# Minibinder substitutions against photosystem II extrinsic protein U

The target is the chloroplastic photosystem II extrinsic protein U of Cyanidium caldarium.

Target sequence: RIDYEGIGYLGGGDKIDVNNANVRAYRKFPGLYPTAAKKIVQGGPYGTPDDILKNPELSERDKEVIKKYMDRFVALPPTPEYFTDRVNNGIYK

Starting minibinder: SITDEEAEDLMDQAISAAEALKNGDKEKEEPLKDDALTMEEVLSEGGLSRRTRRRLERVLERAKEALRAAQ

Structure prediction before any mutation:
């Protein structure tokens, strides 16, 4: 599970945990949401944020936008409760 | 593909950025350019209801007007 240190990366802080954050957390990064963000969420989990760029589904524009925000990403260990809900906005907990 | 709900979220962001840009918030120009490119991608993919696609087209034109006016 993500303890106290990881909660700020689910959408409320400077950085986003690309393994656990809900797709809607990416709305604060223009150009990422919704298209690139869905590919990030669906392609996880990642060992490091750079691994996102290995996804063959990314367009060239997706790659440009992801690289633009790469310093805003962290890759924390997947927590089953958050990882499963990344697409569903948490309604089914 | 992108759902109607996701397209609505995108449109809300673009409308807000376009209005801010028209009101002199120059920092919204680059975000609005990004939103416009994303709206073009979503339109090219298909999958939206006819109503949502039509609204998205109108919001995209509104974004382009704001960008043109800022130049």
């Amino acid at each position: 599970r993500i303890d106290y240190e990881g909660i700020g990366y689910l959408g409320g802080g400077d950085k986003i945990d690309v393994n656990n954050a809900n797709v809607r957390a990416y709305r604060k990064f223009p150009g990422l949401y919704p298209t690139a963000a869905k590919k990030i969420v669906q392609g996880g989990p990642y060992g490091t944020p750079d691994d996102i760029l290995k996804n063959p589904e990314l367009s060239e524009r997706d790659k440009e936008v992801i690289k633009k925000y790469m310093d805003r990403f962290v890759a924390l260990p997947p927590t089953p409760e958050y990882f499963t809900d990344r697409v569903n906005n948490g309604i089914y907990k | 593909s992108i759902t109607d709900e996701e397209a609505e979220d995108l449109m809300d962001q673009a409308i807000s950025a376009a209005e801010a840009l028209k009101n002199g918030d120059k920092e919204k120009e680059e975000p609005l350019k990004d939103d416009a490119l994303t709206m073009e991608e979503v339109l090219s993919e298909g999958g939206l209801s006819r109503r949502t696609r039509r609204r998205l087209e109108r919001v995209l034109e509104r974004a382009k007007e704001a960008l043109r006016a800022a130049q």

All structures here are predicted, and each effect on binding is a model's judgment of the interface, not a measurement.

## I2T/E6Y/D9Y

The I2T/E6Y/D9Y mutant underperforms the starting design in silico. Originally, binder I2 in the N-terminal loop rests on target P34 and T35, while on helix 1, E6 forms a salt bridge with target K38 and D9 pairs with target R24 and R27.

The mutant docks differently, with its new tyrosines against target Y4, I7, Y9, R27 and P30, and T2 grazing target I7. Removing acids that match a basic patch plausibly unseats the binder, although no single substitution can be blamed. The starting sequence remains the working design.

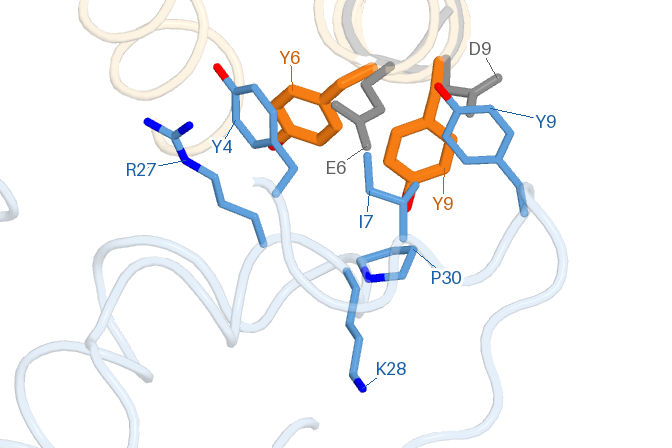
E6Y and D9Y near target Y4, I7, Y9, R27 and P30, with the old binder overlaid on the new pose (old side chains gray, new ones orange, target residues blue). In every panel, a dashed line is a polar contact in that particular model; the text goes by what most predictions agree on, which may be fewer bonds.

## I2Q/L37E/E41Y

I2Q/L37E/E41Y is far less likely to bind than the working design, by the model. Besides altering the loop contact with target P34 and T35, it replaces binder L37, which lies against target R61, and binder E41, which forms a salt bridge with that arginine and a hydrogen bond with target T35. Both sit on helix 2. The mutant cannot be placed reliably, so its contacts offer no explanation, and it is dropped.

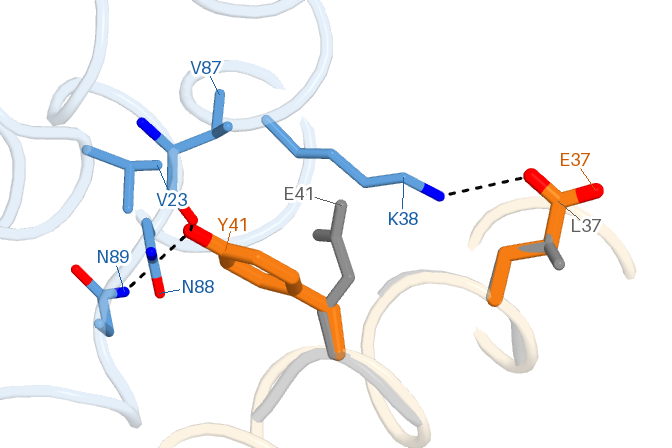
E41Y and L37E with target V23, K38, V87, N88 and N89, the old binder overlaid on the new pose.

## K22A/D35H/T38S

Together, K22A/D35H/T38S is computed to be strongly unfavorable. Binder position 22 has no lasting target contact in either form. On helix 2, D35 only skims target P30 and G31, whereas T38 hydrogen-bonds to target R61.

The binder shifts to another pose, in which H35 leans on target P30 and S38 brushes target R27 and Y33. Loss of the hydrogen bond may contribute, but the histidine could also drive the move. None of these substitutions is kept.

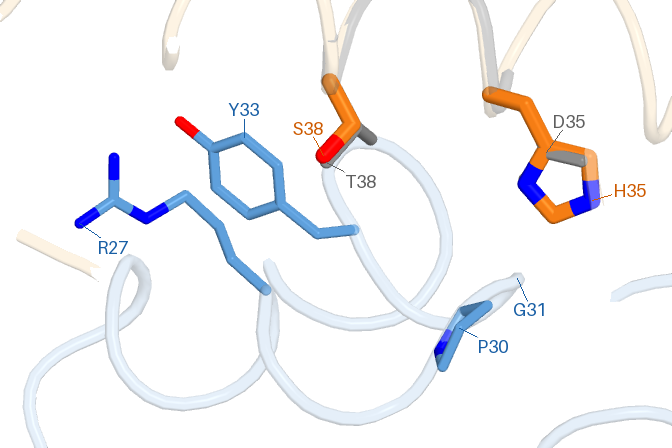
T38S and D35H with target R27, P30, G31 and Y33, the old binder superposed on the new pose.

## Q13V

Q13V, on helix 1, underperforms the working design in silico by a wide margin. Binder Q13 lies along target R27 and hydrogen-bonds to its backbone; with valine, the model finds no dependable arrangement for the complex. Valine is short, branches close to the backbone and cannot make that bond, so it may lack the reach this site needs while also suiting a helix less well. The working design is unchanged.

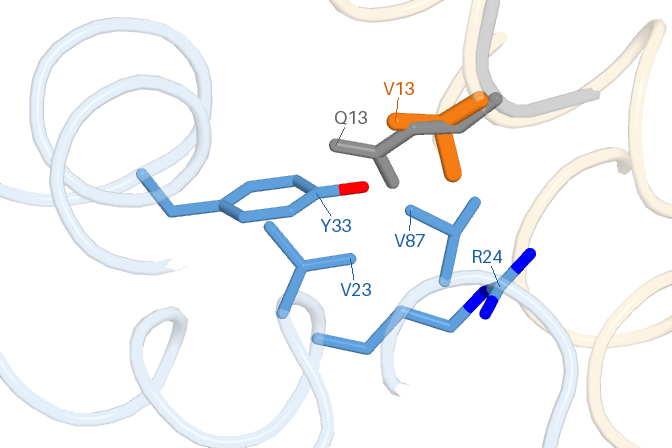
Q13V with target V23, R24, Y33 and V87, the old binder overlaid on the new pose.

## Q13M

Q13M is predicted to stabilize the complex. Methionine gives up the hydrogen bond to the backbone of target R27, but stays against that residue and also reaches target Y33. The bond therefore appears dispensable. A long, flexible, nonpolar side chain probably fits the arginine's aliphatic stem and the tyrosine ring in a way that valine cannot. This mutant becomes the working design.

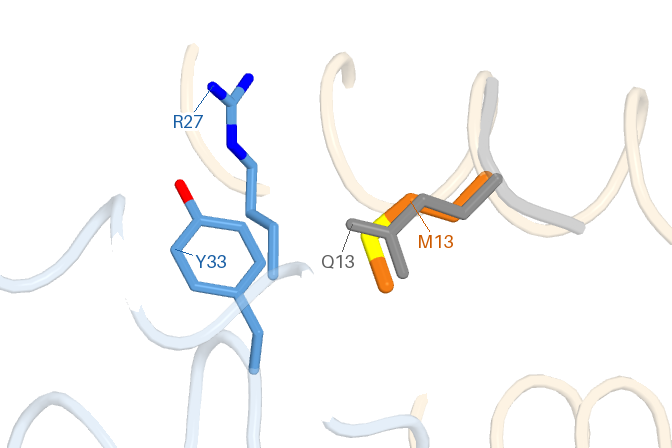
Q13M beside target R27 and Y33.

## T38Y

With T38Y, the binder is much less likely to bind, by the model. The hydrogen bond from binder T38 to target R61 disappears, and the complex adopts a different pose with Y38 against target R27 and Y33. Those are the residues that binder D9 and M13 engage in the working design. The ring may be too bulky for the original seating of helix 2. T38 stays.

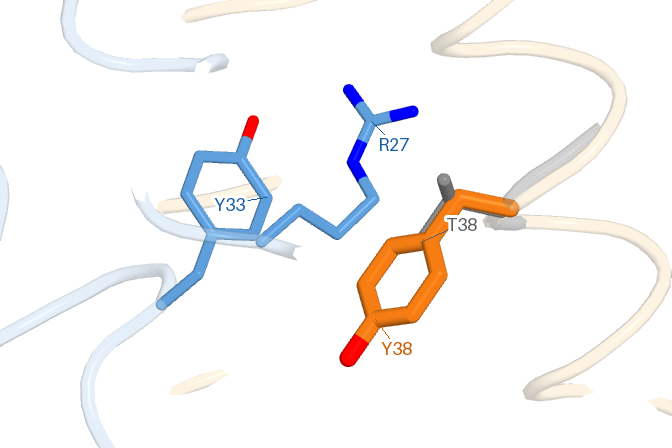
T38Y with target R27 and Y33, the old binder superposed on the new pose.

## D34L/L37Y/E61R

The D34L/L37Y/E61R mutant slightly outperforms the working design in silico. On helix 2, binder D34 contacts target P30 and G31, makes a backbone hydrogen bond to target R61 and pairs with target K68. Of these, L34 retains only P30. Binder Y37 lies against target R61 as the leucine did, and the binder's own position 61, on helix 3, has no persistent contact before or after.

Leucine suits a proline ring, and an aromatic face suits arginine, which may offset the lost polar contacts. The gain belongs to the set, and all three substitutions enter the working design.

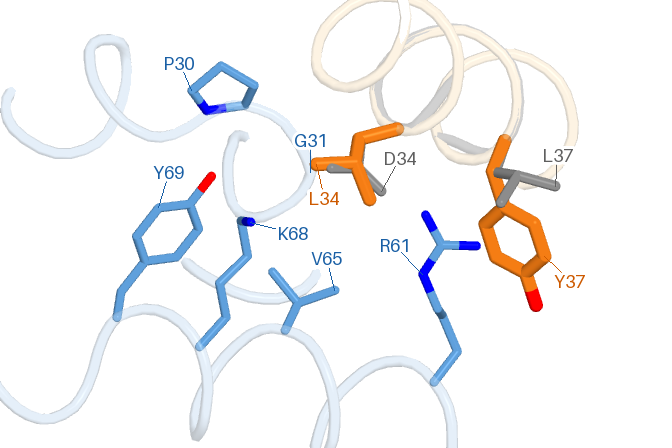
D34L and L37Y with target P30, G31, R61, V65, K68 and Y69, the old binder overlaid on the new pose.

## M13E

M13E is computed to be slightly unfavorable. The methionine's contacts with target R27 and Y33 give way to a glancing contact with target P30, and glutamate forms no salt bridge with R27 despite its charge. Elsewhere, binder E5 meets target I91 and binder L34 meets target K68, perhaps softening the loss. Nonpolar contact seems more useful here than an added acid, and M13 is retained.

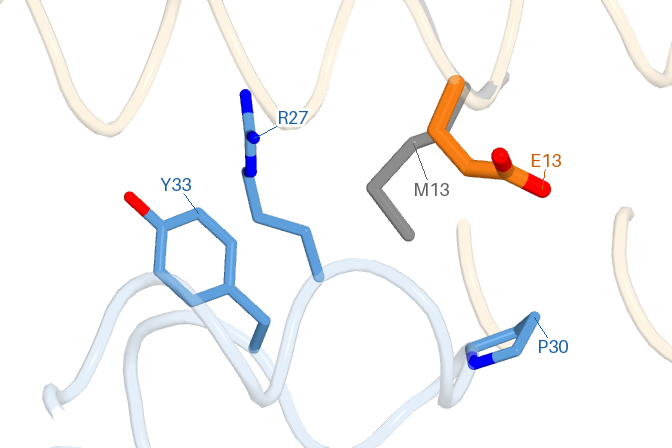
M13E with target R27, P30 and Y33.

## E6Y/Y37D

The pair E6Y/Y37D is predicted to destabilize the complex. Binder Y6 loses the salt bridge to target K38, though it contacts target V23, R24, P34 and K38 and hydrogen-bonds to the backbone of target V87. The binder's N-terminal loop lets go: S1 loses its backbone hydrogen bond to target K38, and I2 leaves target P34 and T35.

On helix 2, D37 hardly reaches target R61, so an opposite charge does not replace the ring's contact. Either site could account for the decline, and neither substitution is carried forward.

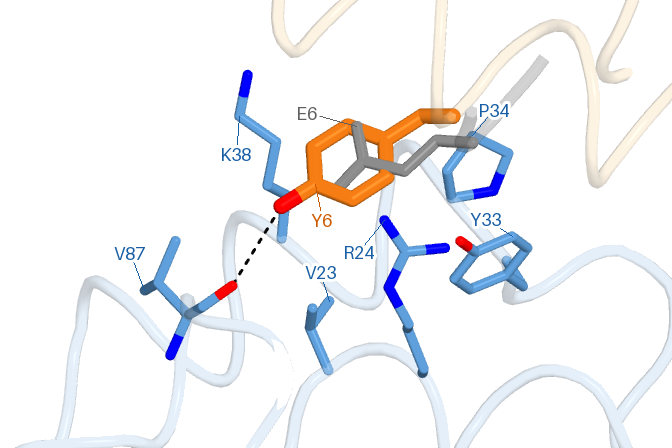
E6Y among target V23, R24, Y33, P34, K38 and V87.

## E41H

E41H leaves the binder less likely to bind, by the model. Binder E41 hydrogen-bonds to target T35 but sits near the like charge of target D62. Histidine removes that charge pairing and still touches T35, yet the hydrogen bond goes, as does binder I2's contact with T35. These losses apparently outweigh any relief from repulsion. The working design keeps E41.

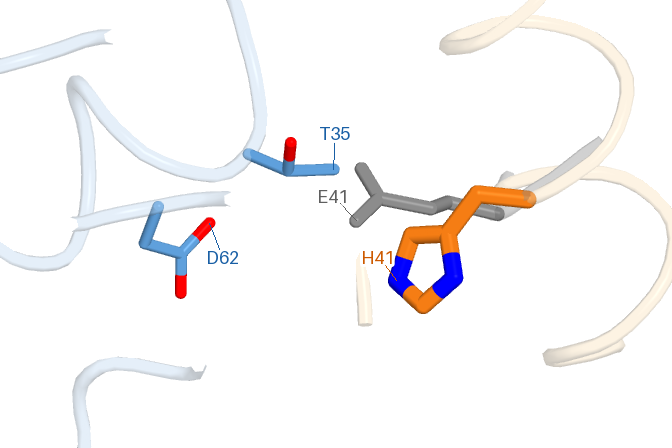
E41H with target T35 and D62.

## E6Y

On its own, E6Y slightly underperforms in silico. The tyrosine lies against target V23, P34 and K38, at the cost of the K38 salt bridge and contact with target Y33. Binder S1 and I2 again leave their partners, this time moving to target Y92.

Glutamate may help hold the neighboring loop in place as well as matching the lysine's charge. The milder outcome also suggests that Y37D added to the penalty in E6Y/Y37D. E6 stays.

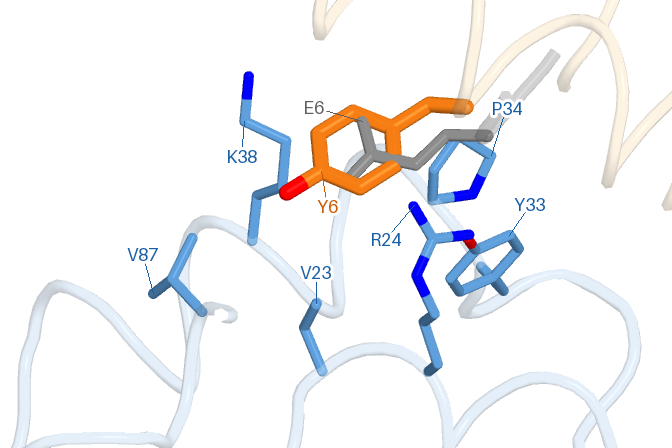
E6Y with target V23, R24, Y33, P34, K38 and V87.

## L34D/Y37L

L34D/Y37L, which restores two starting residues, is computed to be probably unfavorable. Binder D34 regains target G31 and the backbone hydrogen bond to target R61, and forms salt bridges with target R61 and K68. L37 still touches that arginine, while binder D9 loses its salt bridge to target R27.

Exposed salt bridges compete with water and need not bring a net gain. Because E61R is still present, the result tentatively credits the earlier improvement to L34 and Y37 together. Both remain.

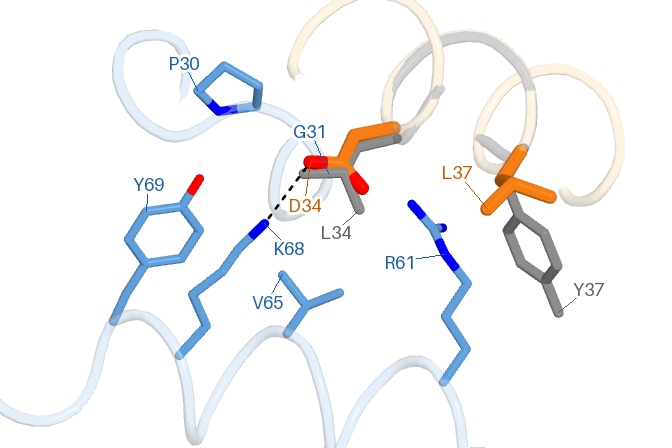
L34D and Y37L with target P30, G31, R61, V65, K68 and Y69.

## E5R/D35Y/K64R

E5R/D35Y/K64R performs about as well as the working design in silico. Binder position 5 trades a salt bridge with target R24 for contact with target I91, Y35 sits more fully on target P30 than aspartate did, and position 64 on helix 3 stays out of the interface.

Binder E6, E30 and L34 gain contacts, the first with target N89 and the others with target K68, but binder D9 disengages from target R27. Gains and losses may simply cancel. The mutant is not adopted.

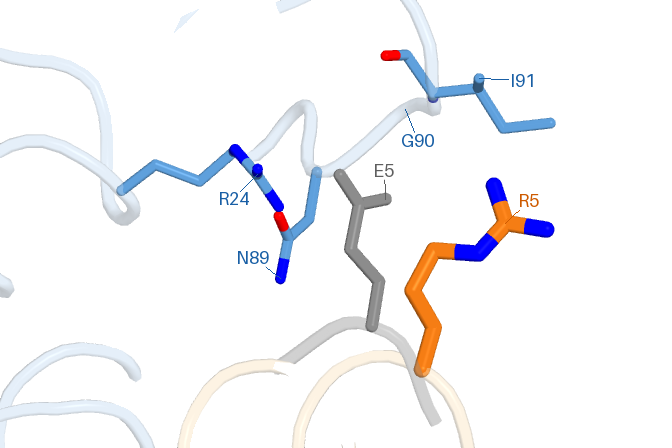
E5R with target R24, N89, G90 and I91.

## D9E

D9E is predicted to destabilize the complex slightly. Binder D9 bridges target R24 and R27 and hydrogen-bonds to target Y33. Glutamate keeps R24 and Y33 but loses R27. Since the charge is unchanged, the likely cause is geometry: an extra methylene moves the carboxylate from a spot where it can serve both arginines. D9 is retained.

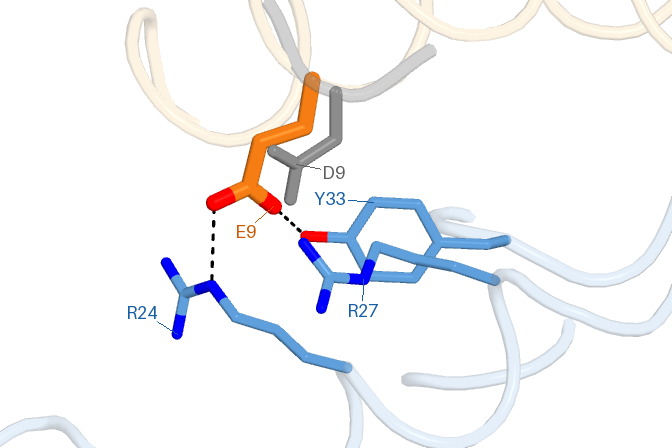
D9E with target R24, R27 and Y33.

## I2V/T38S

The I2V/T38S mutant is slightly more likely to bind, by the model. Binder V2 keeps target P34 and releases target T35. By now T38 has no hydrogen bond to target R61 and only skims target G31, Y33, P34 and T35; serine stays lightly against G31 and Y33. Binder V42 gains contact with target P34, and E41 loses its hydrogen bond to target T35, so that bond alone is unlikely to explain the E41H result.

Smaller side chains may let helix 2 settle around P34, though neither substitution is isolated. The outcome also shows that S38, earlier part of a strongly unfavorable set, is tolerated in this background. Both substitutions join the working design.

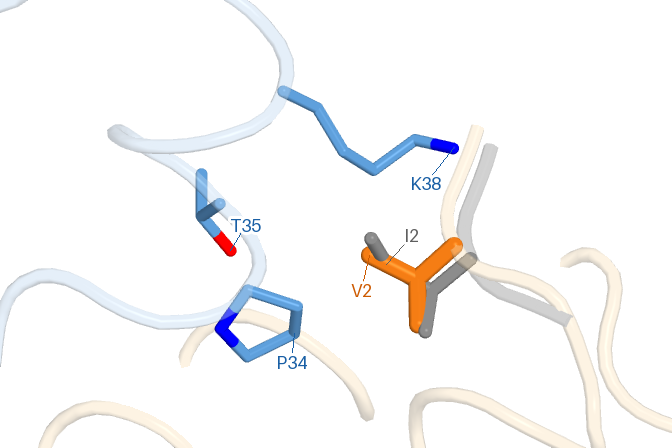
I2V with target P34, T35 and K38.

## S1I/E6Q/Y37W

S1I/E6Q/Y37W greatly underperforms the working design in silico. Binder I1 preserves the backbone hydrogen bond to target K38, Q6 replaces the K38 salt bridge with a hydrogen bond, and W37 still lies against target R61. Binder E5 even gains contact with target R24 and Y92, and binder E30 pairs with target K68.

These contacts do not explain so large a drop. Losing the charge at position 6 may contribute, but E6Y alone loses it too at little cost. The mutant is dropped.

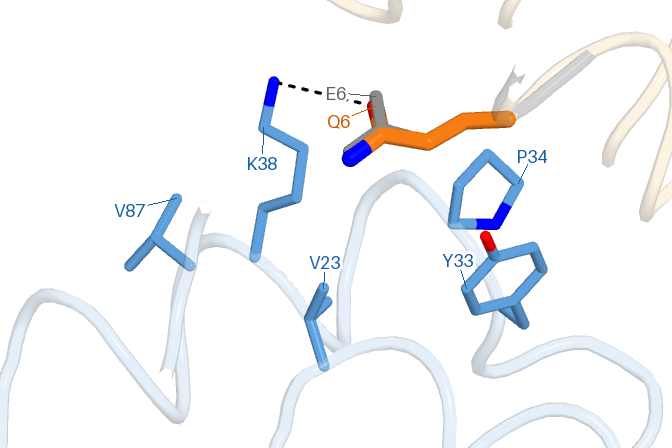
E6Q with target V23, Y33, P34, K38 and V87, the old binder overlaid on the new pose.

## I2V/Q13M/D34L/L37Y/T38S/E61R

The best design overall combines Q13M, D34L/L37Y/E61R and I2V/T38S. It far outperforms the starting design in silico, and its interface is predicted with confidence.

Final sequence: SVTDEEAEDLMDMAISAAEALKNGDKEKEEPLKLDAYSMEEVLSEGGLSRRTRRRLERVLRRAKEALRAAQ

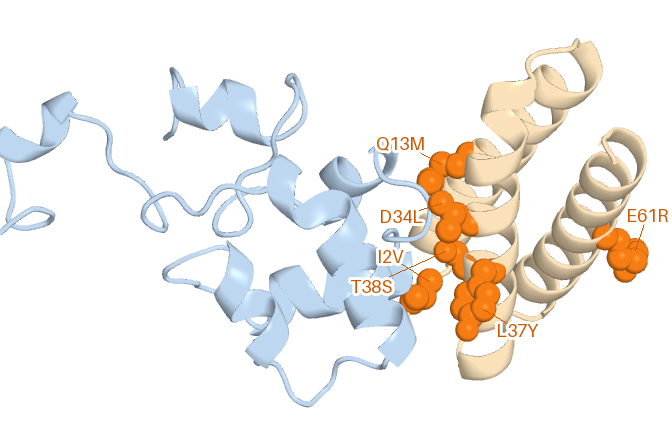
The whole final complex, with the target pale blue, the binder pale orange and side chains that differ from the start as orange spheres.

## What the predictions favor

On binder helix 1, the predictions favor acids matched to the target's basic residues: a short aspartate at position 9 for target R24, R27 and Y33, and glutamate at position 6 for target K38. Position 13 does best with a long, flexible, nonpolar side chain against target R27 and Y33; methionine there is the only gain traced to a single substitution.

The target's prolines take nonpolar partners, with binder V2, L10 and V42 around target P34, and binder P31 and L34 on target P30. The backbone of binder S1 adds a hydrogen bond to target K38. On helix 2, the favored combination has tyrosine at 37 against target R61, a small residue at 38, and glutamate at 41 beside target T35.

The predictions argue most strongly against valine at binder position 13 and a bulky ring at 38, plainly against histidine at 41, and mildly against glutamate at 9 or 13 and tyrosine at 6. Acids or tryptophan at 37 are suspect, though they appear only alongside other substitutions. Extra contacts alone are a poor guide, since several mutants gain them without any rise in predicted binding.